User: What is the target, and where does the binder sit on it?

Model: It is a DUF306 domain-containing protein from Prevotellaceae, possibly just one domain of it. The site combines strand residues with neighbouring loops.

User: These are the starting sequences.

Target: MKKLFMPMCFAAVLTFFSACGTTGKALSSLDALNGEWKITQVEGQNLTAQPGEKEAFMGFDVKENRLYGCTGCNNLLGGLQADAKKHTISFGQTGSTRMMCENMETEQKVLGAMAKVEKYEISANGVMLLKAADGTTVMTLQKK

Binder, a nanobody: EVQLVESGGGLVQAGGSLRLSCVASGITIENDLMAWYRQPPGNERDWVATILNELTEYADSVKGRFTVSRDNAKNTLYLQMNSLEPEDTATYYCWDEQYDIWGQGTLVTVSS

Predicted complex (target, then binder):
């Protein structure tokens, strides 16, 4: 016989975690997403700043539904659509400036990964994971 | 033919204002990412401002002084330049990301 009813009684309490339910409250709030986030990893690889590169970062302005930032070379601008309950995020139409830098590798990695992003998770230590639809982490960010 | 044509440049004293226009023909710019760049005499072309729909971003050197805007009915991009400084002297170019096209530029000279 399954012990589901003992786990279900505790699981109903624990699953709803509604008393610990900052999850429900946090899911309705985008404040944790707001601000500037340094890009530290793309598709499992650390970003190491190269000579002449700018800091790669993503800025989320949740009040204005705006993505801004830097790819390491060019400046980003785009939309921002996020749902704190579903932990979904998308950038809609985006674009970047057109400058040539000595090294374009970081920009290419960042732009490629951004196209895959559909979900986000924020941890207590100011780390954000941006994830593809299948849950694969495509970018790791650190709050600035 | 697809063209961007800038106008509105000229000579202005420091502290003054100018409004640049970039009229597009052969395309509709309404949903395009567009930008203003400038090339100071003897220097490389620098980014000034970007617009995408209602979203804008500016180079640090022009924030609070310059405003980019778009009039979709006139198919025209604008750059309002206030509190001009001699360092703003440059040829100003508009650019459309979708078509990767540039205008021919309009010269702005700011005298001290």
């Amino acid at each position: 016989m399954k012990k589901l009813f003992m786990p279900m009684c505790f699981a109903a309490v624990l699953t709803f975690f509604s008393a610990c339910g900052t999850t429900g409250k946090a899911l309705s709030s985008l404040d944790a997403l707001n601000g500037e986030w340094k890009i530290t990893q793309v598709e499992g690889q650390n970003l190491t700043a190269q000579p002449g590169e700018k800091e790669a970062f993503m800025g989320f302005d949740v009040k204005e539904n705006r993505l801004y930032g830097c790819t390491g070379c060019n400046n980003l601008l785009g939309g921002l659509q996020a749902d704190a309950k579903k932990h979904t995020i998308s950038f809609g139409q985006t674009g970047s400036t057109r400058m040539m830098c000595e090294n374009m590798e970081t920009e290419q990695k960042v732009l490629g990964a951004m196209a895959k992003v559909e979900k986000y998770e924020i941890s207590a230590n100011g780390v954000m994971l941006l994830k593809a639809a299948d849950g694969t982490t495509v970018m790791t960010l650190q709050k600035k | 033919e697809v063209q961007l044509v800038e106008s509105g440049g000229g000579l202005v004293q420091a502290g003054g204002s100018l409004r640049l226009s970039c009229v597009a023909s052969g395309i509709t710019i309404e949903n395009d990412l567009m930008a203003w760049y400038r090339q100071p005499p003897g220097n490389e072309r620098d980014w000034v401002a970007t617009i995408l729909n209602e979203l804008t971003e500016y180079a640090d050197s022009v924030k609070g002084r310059f405003t980019v805007s778009r009039d979709n009915a006139k198919n025209t991009l604008y750059l309002q330049m206030n509190s001009l400084e001699p360092e703003d002297t440059a040829t100003y170019y508009c650019w459309d990301e979708q078509y990767d096209i540039w205008g021919q530029g309009t010269l702005v000279t700011v005298s001290s």

Which residues form that site?

Model: The target's strands contribute N65, R66, Y68, N75, L77, G78, G79, T94, G95 and S96, and its loops add E64, Q93, T97 and R98. Numbering is sequential along each chain, not an antibody scheme. Every structure and effect on binding here is computed, not measured. Each candidate is compared with the reference, the best design so far.

User: Is L55->N in the binder's CDR2 worth keeping?

Model: No, predicted binding declines. L55 lies against the target's R66, L77 and G78, and with asparagine there is no reliable pose. A polar amide probably covers this patch less well than leucine.

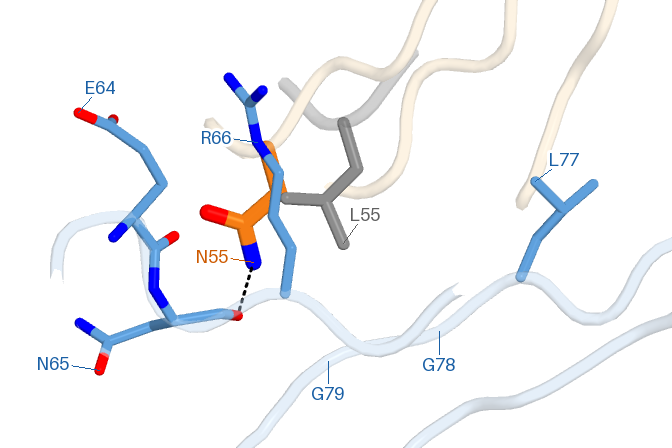
L55->N near target R66, L77 and G78, with the old side chain gray, the new one orange and target residues blue. Throughout, dashed lines are the polar contacts of just the one model drawn; the text counts only contacts that most of the models share.

User: Is L52->S, also in CDR2, an improvement on the reference?

Model: No, it is a predicted step backward. L52 rests on the target's L77 and Q93, whereas the serine candidate cannot be placed confidently. Serine is likely too small and polar to supply that packing.

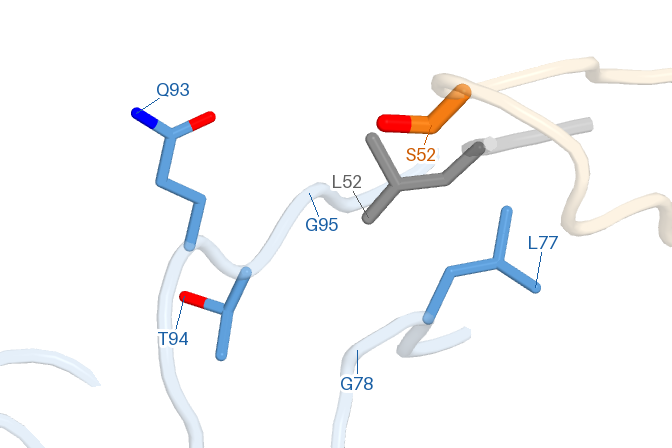
L52->S near target L77 and Q93.

User: How does D100->T in CDR3 affect affinity?

Model: Predicted affinity decreases. D100 forms a salt bridge with the target's R98, and the candidate's pose is uncertain. Threonine gives up the charge and probably offers little packing in return.

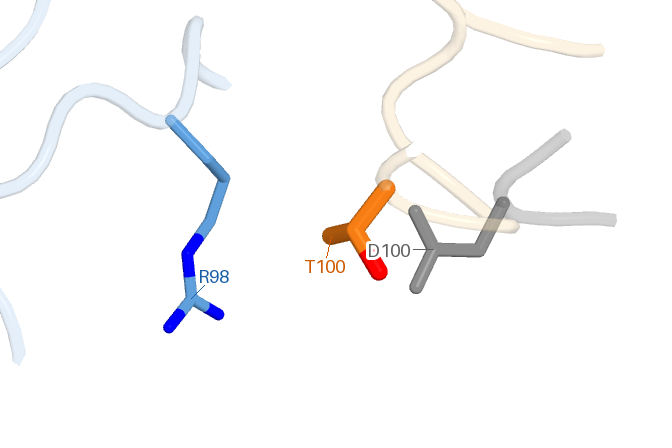
D100->T beside target R98.

User: Would L33->I in CDR1 be worth adopting?

Model: No, modelled binding weakens. L33 sits on the target's G95, and isoleucine yields no trustworthy pose. The two are equally large, so branching closer to the backbone may fit this spot poorly.

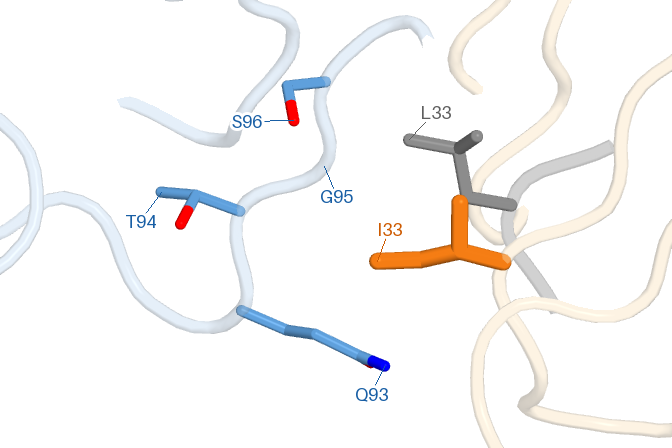
L33->I near target G95 and S96.

User: Does E97->L in CDR3 beat the reference?

Model: No, it is predicted to do worse. E97 hydrogen bonds to the backbone of the target's S96. Leucine's side chain cannot do that, which may be why no dependable pose emerges.

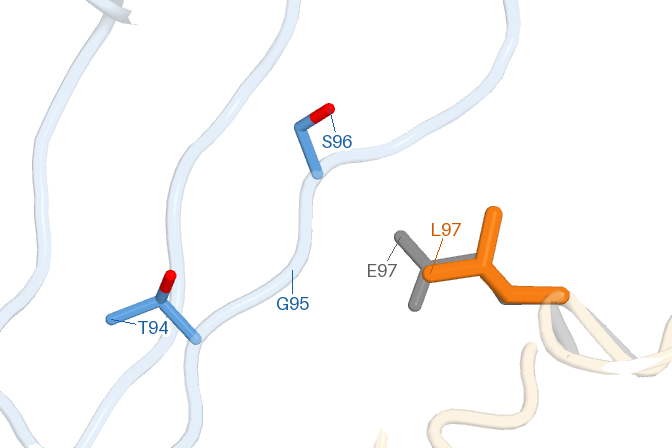
E97->L near target G95 and S96, with the candidate overlaid on the reference pose.

User: What does T56->D in CDR2 do to affinity?

Model: Computed affinity falls. T56 only grazes the target's R66 and L77, and the aspartate candidate has no settled pose. Such light contacts do not explain the loss. The starting design remains the reference.

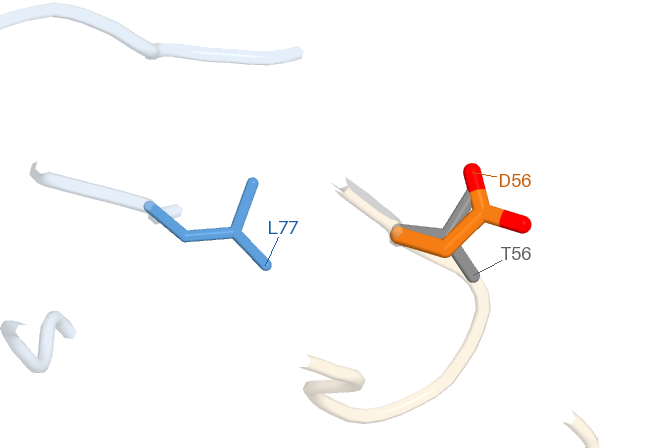
T56->D near target L77.

User: Should E57->L in CDR2 be kept?

Model: Yes, predicted binding improves. E57 has a salt bridge with the target's R66, while leucine instead packs against Y68 and L77. The backbone of binder T56 also gains a hydrogen bond to R66. Exposed salt bridges often contribute little, so covering nonpolar surface plausibly pays more here. This candidate becomes the reference.

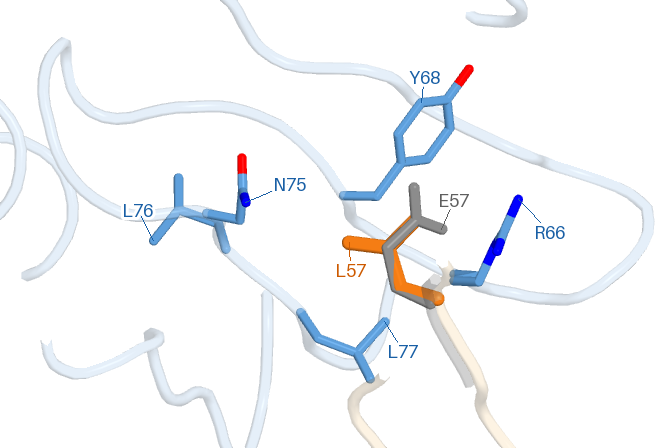
E57->L near target R66, Y68 and L77.

User: Is L33->F an improvement on that reference?

Model: Yes, a large predicted improvement. Leucine reaches only the target's G95, but phenylalanine spans L77, G95, S96 and T97, and binder L52 adds contact with the target's T94. Glycine leaves the strand's backbone exposed, and a flat ring seems well suited to lying across it. F33 carries forward.

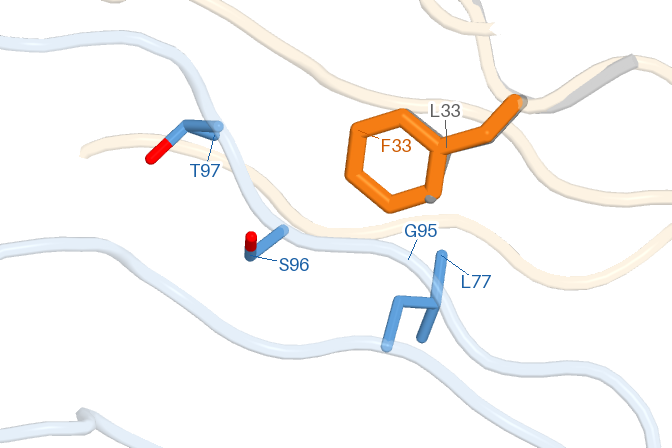
L33->F over target L77, G95, S96 and T97.

User: What is the effect of T50->Y in CDR2 on affinity?

Model: Predicted affinity increases. T50 touches the target's L77, whereas tyrosine packs on N75 and T97 and hydrogen bonds to N75. Binder E97 gains packing on the target's G95 and a backbone hydrogen bond with R98.

The framework gives up some contacts: binder W47 leaves N75 and T97, and binder Y37 loses its hydrogen bond to the R98 backbone. Tyrosine appears to take over W47's role while adding a polar partner for N75. Y50 joins the reference.

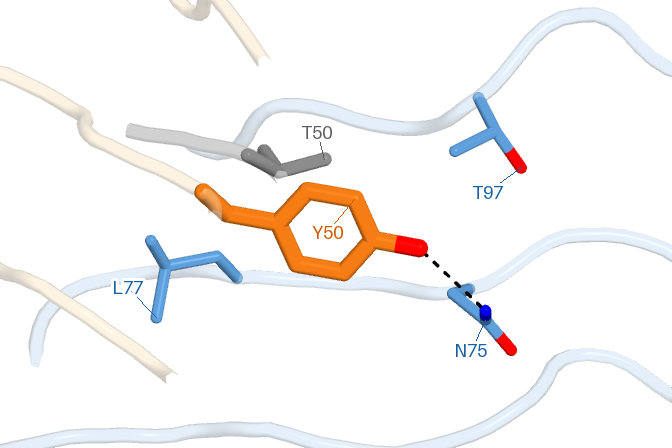
T50->Y near target N75, L77 and T97.

User: Is L52->Y worth keeping?

Model: No, predicted binding declines sharply. L52 now fits against the target's L77, Q93 and T94, and tyrosine leaves the pose unresolved. Since serine also does worse, the space seems to suit a medium-sized nonpolar side chain.

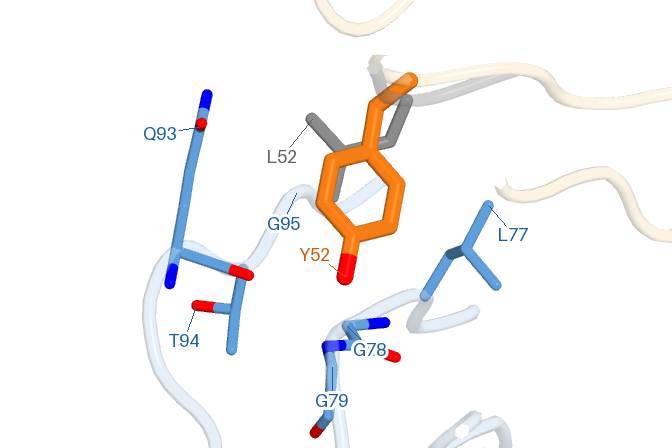
L52->Y near target L77, Q93 and T94, with the candidate overlaid on the reference pose.

User: Does F33->Y improve on the reference?

Model: No, it is a large step backward in the predictions. F33 lies over the target's L77, G95 and S96, and the tyrosine candidate has no convincing pose. The only addition is a hydroxyl, which may lack room or a hydrogen bond partner.

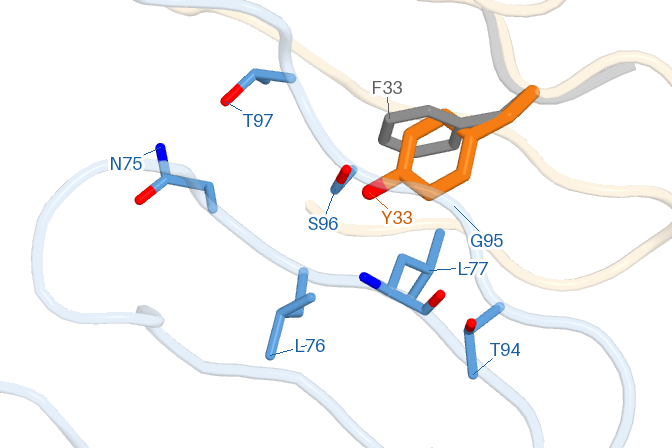
F33->Y near target L77, G95 and S96, with the candidate overlaid on the reference pose.

User: How does D100->L affect affinity?

Model: Modelled affinity rises. In this reference, D100 packs against the target's R98 without its original salt bridge, and leucine packs there too. Binder E97 trades its backbone hydrogen bond with R98 for packing and a salt bridge.

Leucine may suit the arginine's nonpolar stretch while E97 handles its charge. The earlier threonine is smaller and replaces an aspartate that still has its salt bridge, so either size or context could explain the difference. L100 is carried forward.

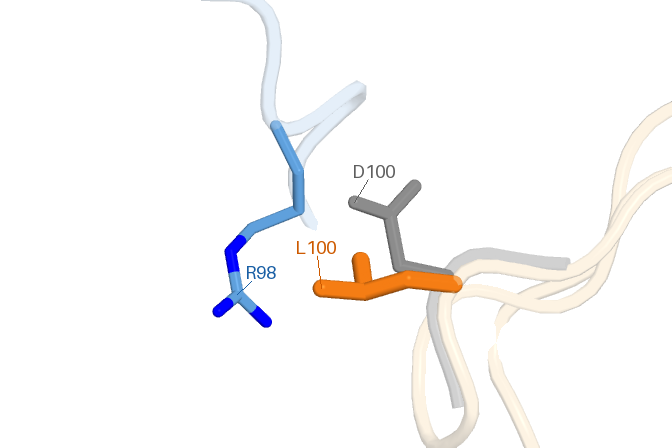
D100->L beside target R98.

User: Would F33->A be worth adopting?

Model: No, computed binding drops steeply. Alanine removes the ring covering the target's L77, G95, S96 and T97, and no reliable pose remains. Taken with leucine, isoleucine and tyrosine, this suggests a need for a broad, flat, wholly nonpolar side chain.

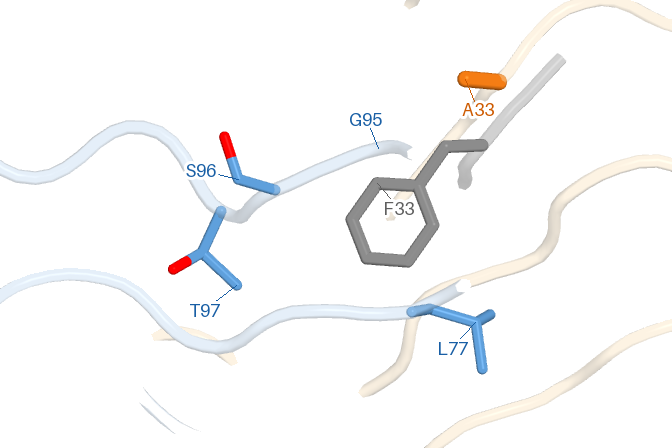
F33->A near target L77, G95, S96 and T97.

User: Is N31->S in CDR1 better than the reference?

Model: No, they are predicted to be roughly equal. N31's backbone hydrogen bonds to the target's Q93 in the starting design, but here asparagine and serine both merely brush it, so little seems to depend on this side chain. The reference keeps N31.

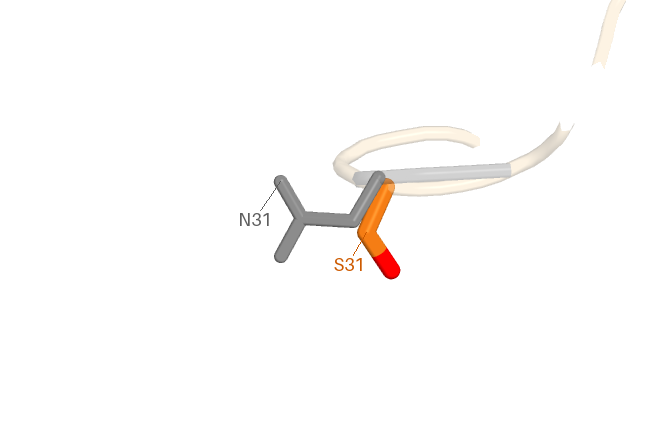
N31->S, with no target residue close enough to be drawn.

User: What does L55->N do to affinity in the current reference?

Model: Predicted affinity decreases greatly. This time there is a pose to inspect: asparagine keeps contact with the target's R66 and L77 but loses G78, while the backbone of binder N31 gains a hydrogen bond to Q93. That bond apparently cannot make up for leucine's nonpolar coverage. L55 stays.

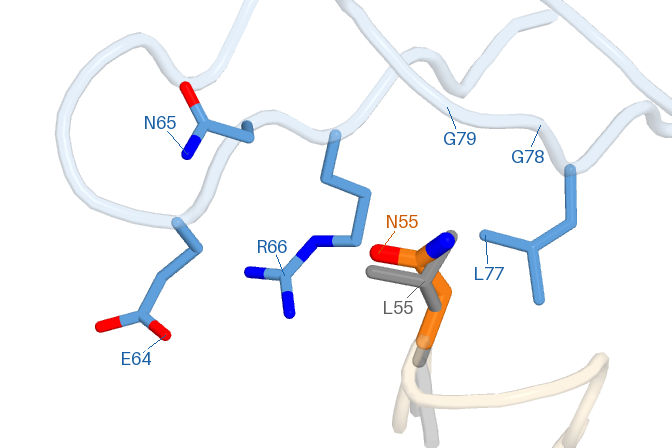
L55->N near target R66, L77 and G78.

User: Which design is best overall?

Model: The one combining L33->F, T50->Y, E57->L and D100->L. It is predicted to bind far better than the start, with a confidently modelled interface.

Its sequence is: EVQLVESGGGLVQAGGSLRLSCVASGITIENDFMAWYRQPPGNERDWVAYILNELTLYADSVKGRFTVSRDNAKNTLYLQMNSLEPEDTATYYCWDEQYLIWGQGTLVTVSS

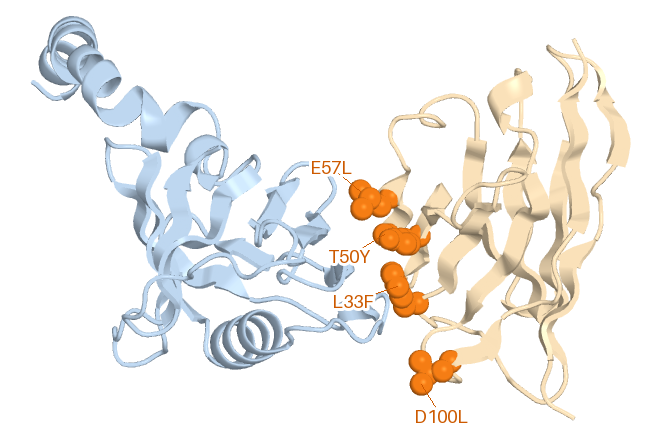
The whole final complex, with the target pale blue, the binder pale orange and side chains that differ from the start as orange spheres.

User: What does this target want from a binder?

Model: The predictions favor nonpolar coverage around the target's L77 and G95. That means phenylalanine at binder position 33, leucines at 52 and 55 flanking target L77, and leucine at 57 against target Y68.

They also favor well-placed polar partners. Binder Y50 hydrogen bonds to target N75, and binder E97 engages both the target's S96 backbone and R98, an arginine that binder W95 and L100 pack against. Binder N53 and the T56 backbone add hydrogen bonds to target Q93 and R66, respectively.

On the binder, the predictions argue against shrinking F33 or adding a hydroxyl to it, isoleucine at 33, serine or tyrosine at 52, asparagine at 55, aspartate at 56, leucine at 97 and, at least in the starting design, threonine at 100.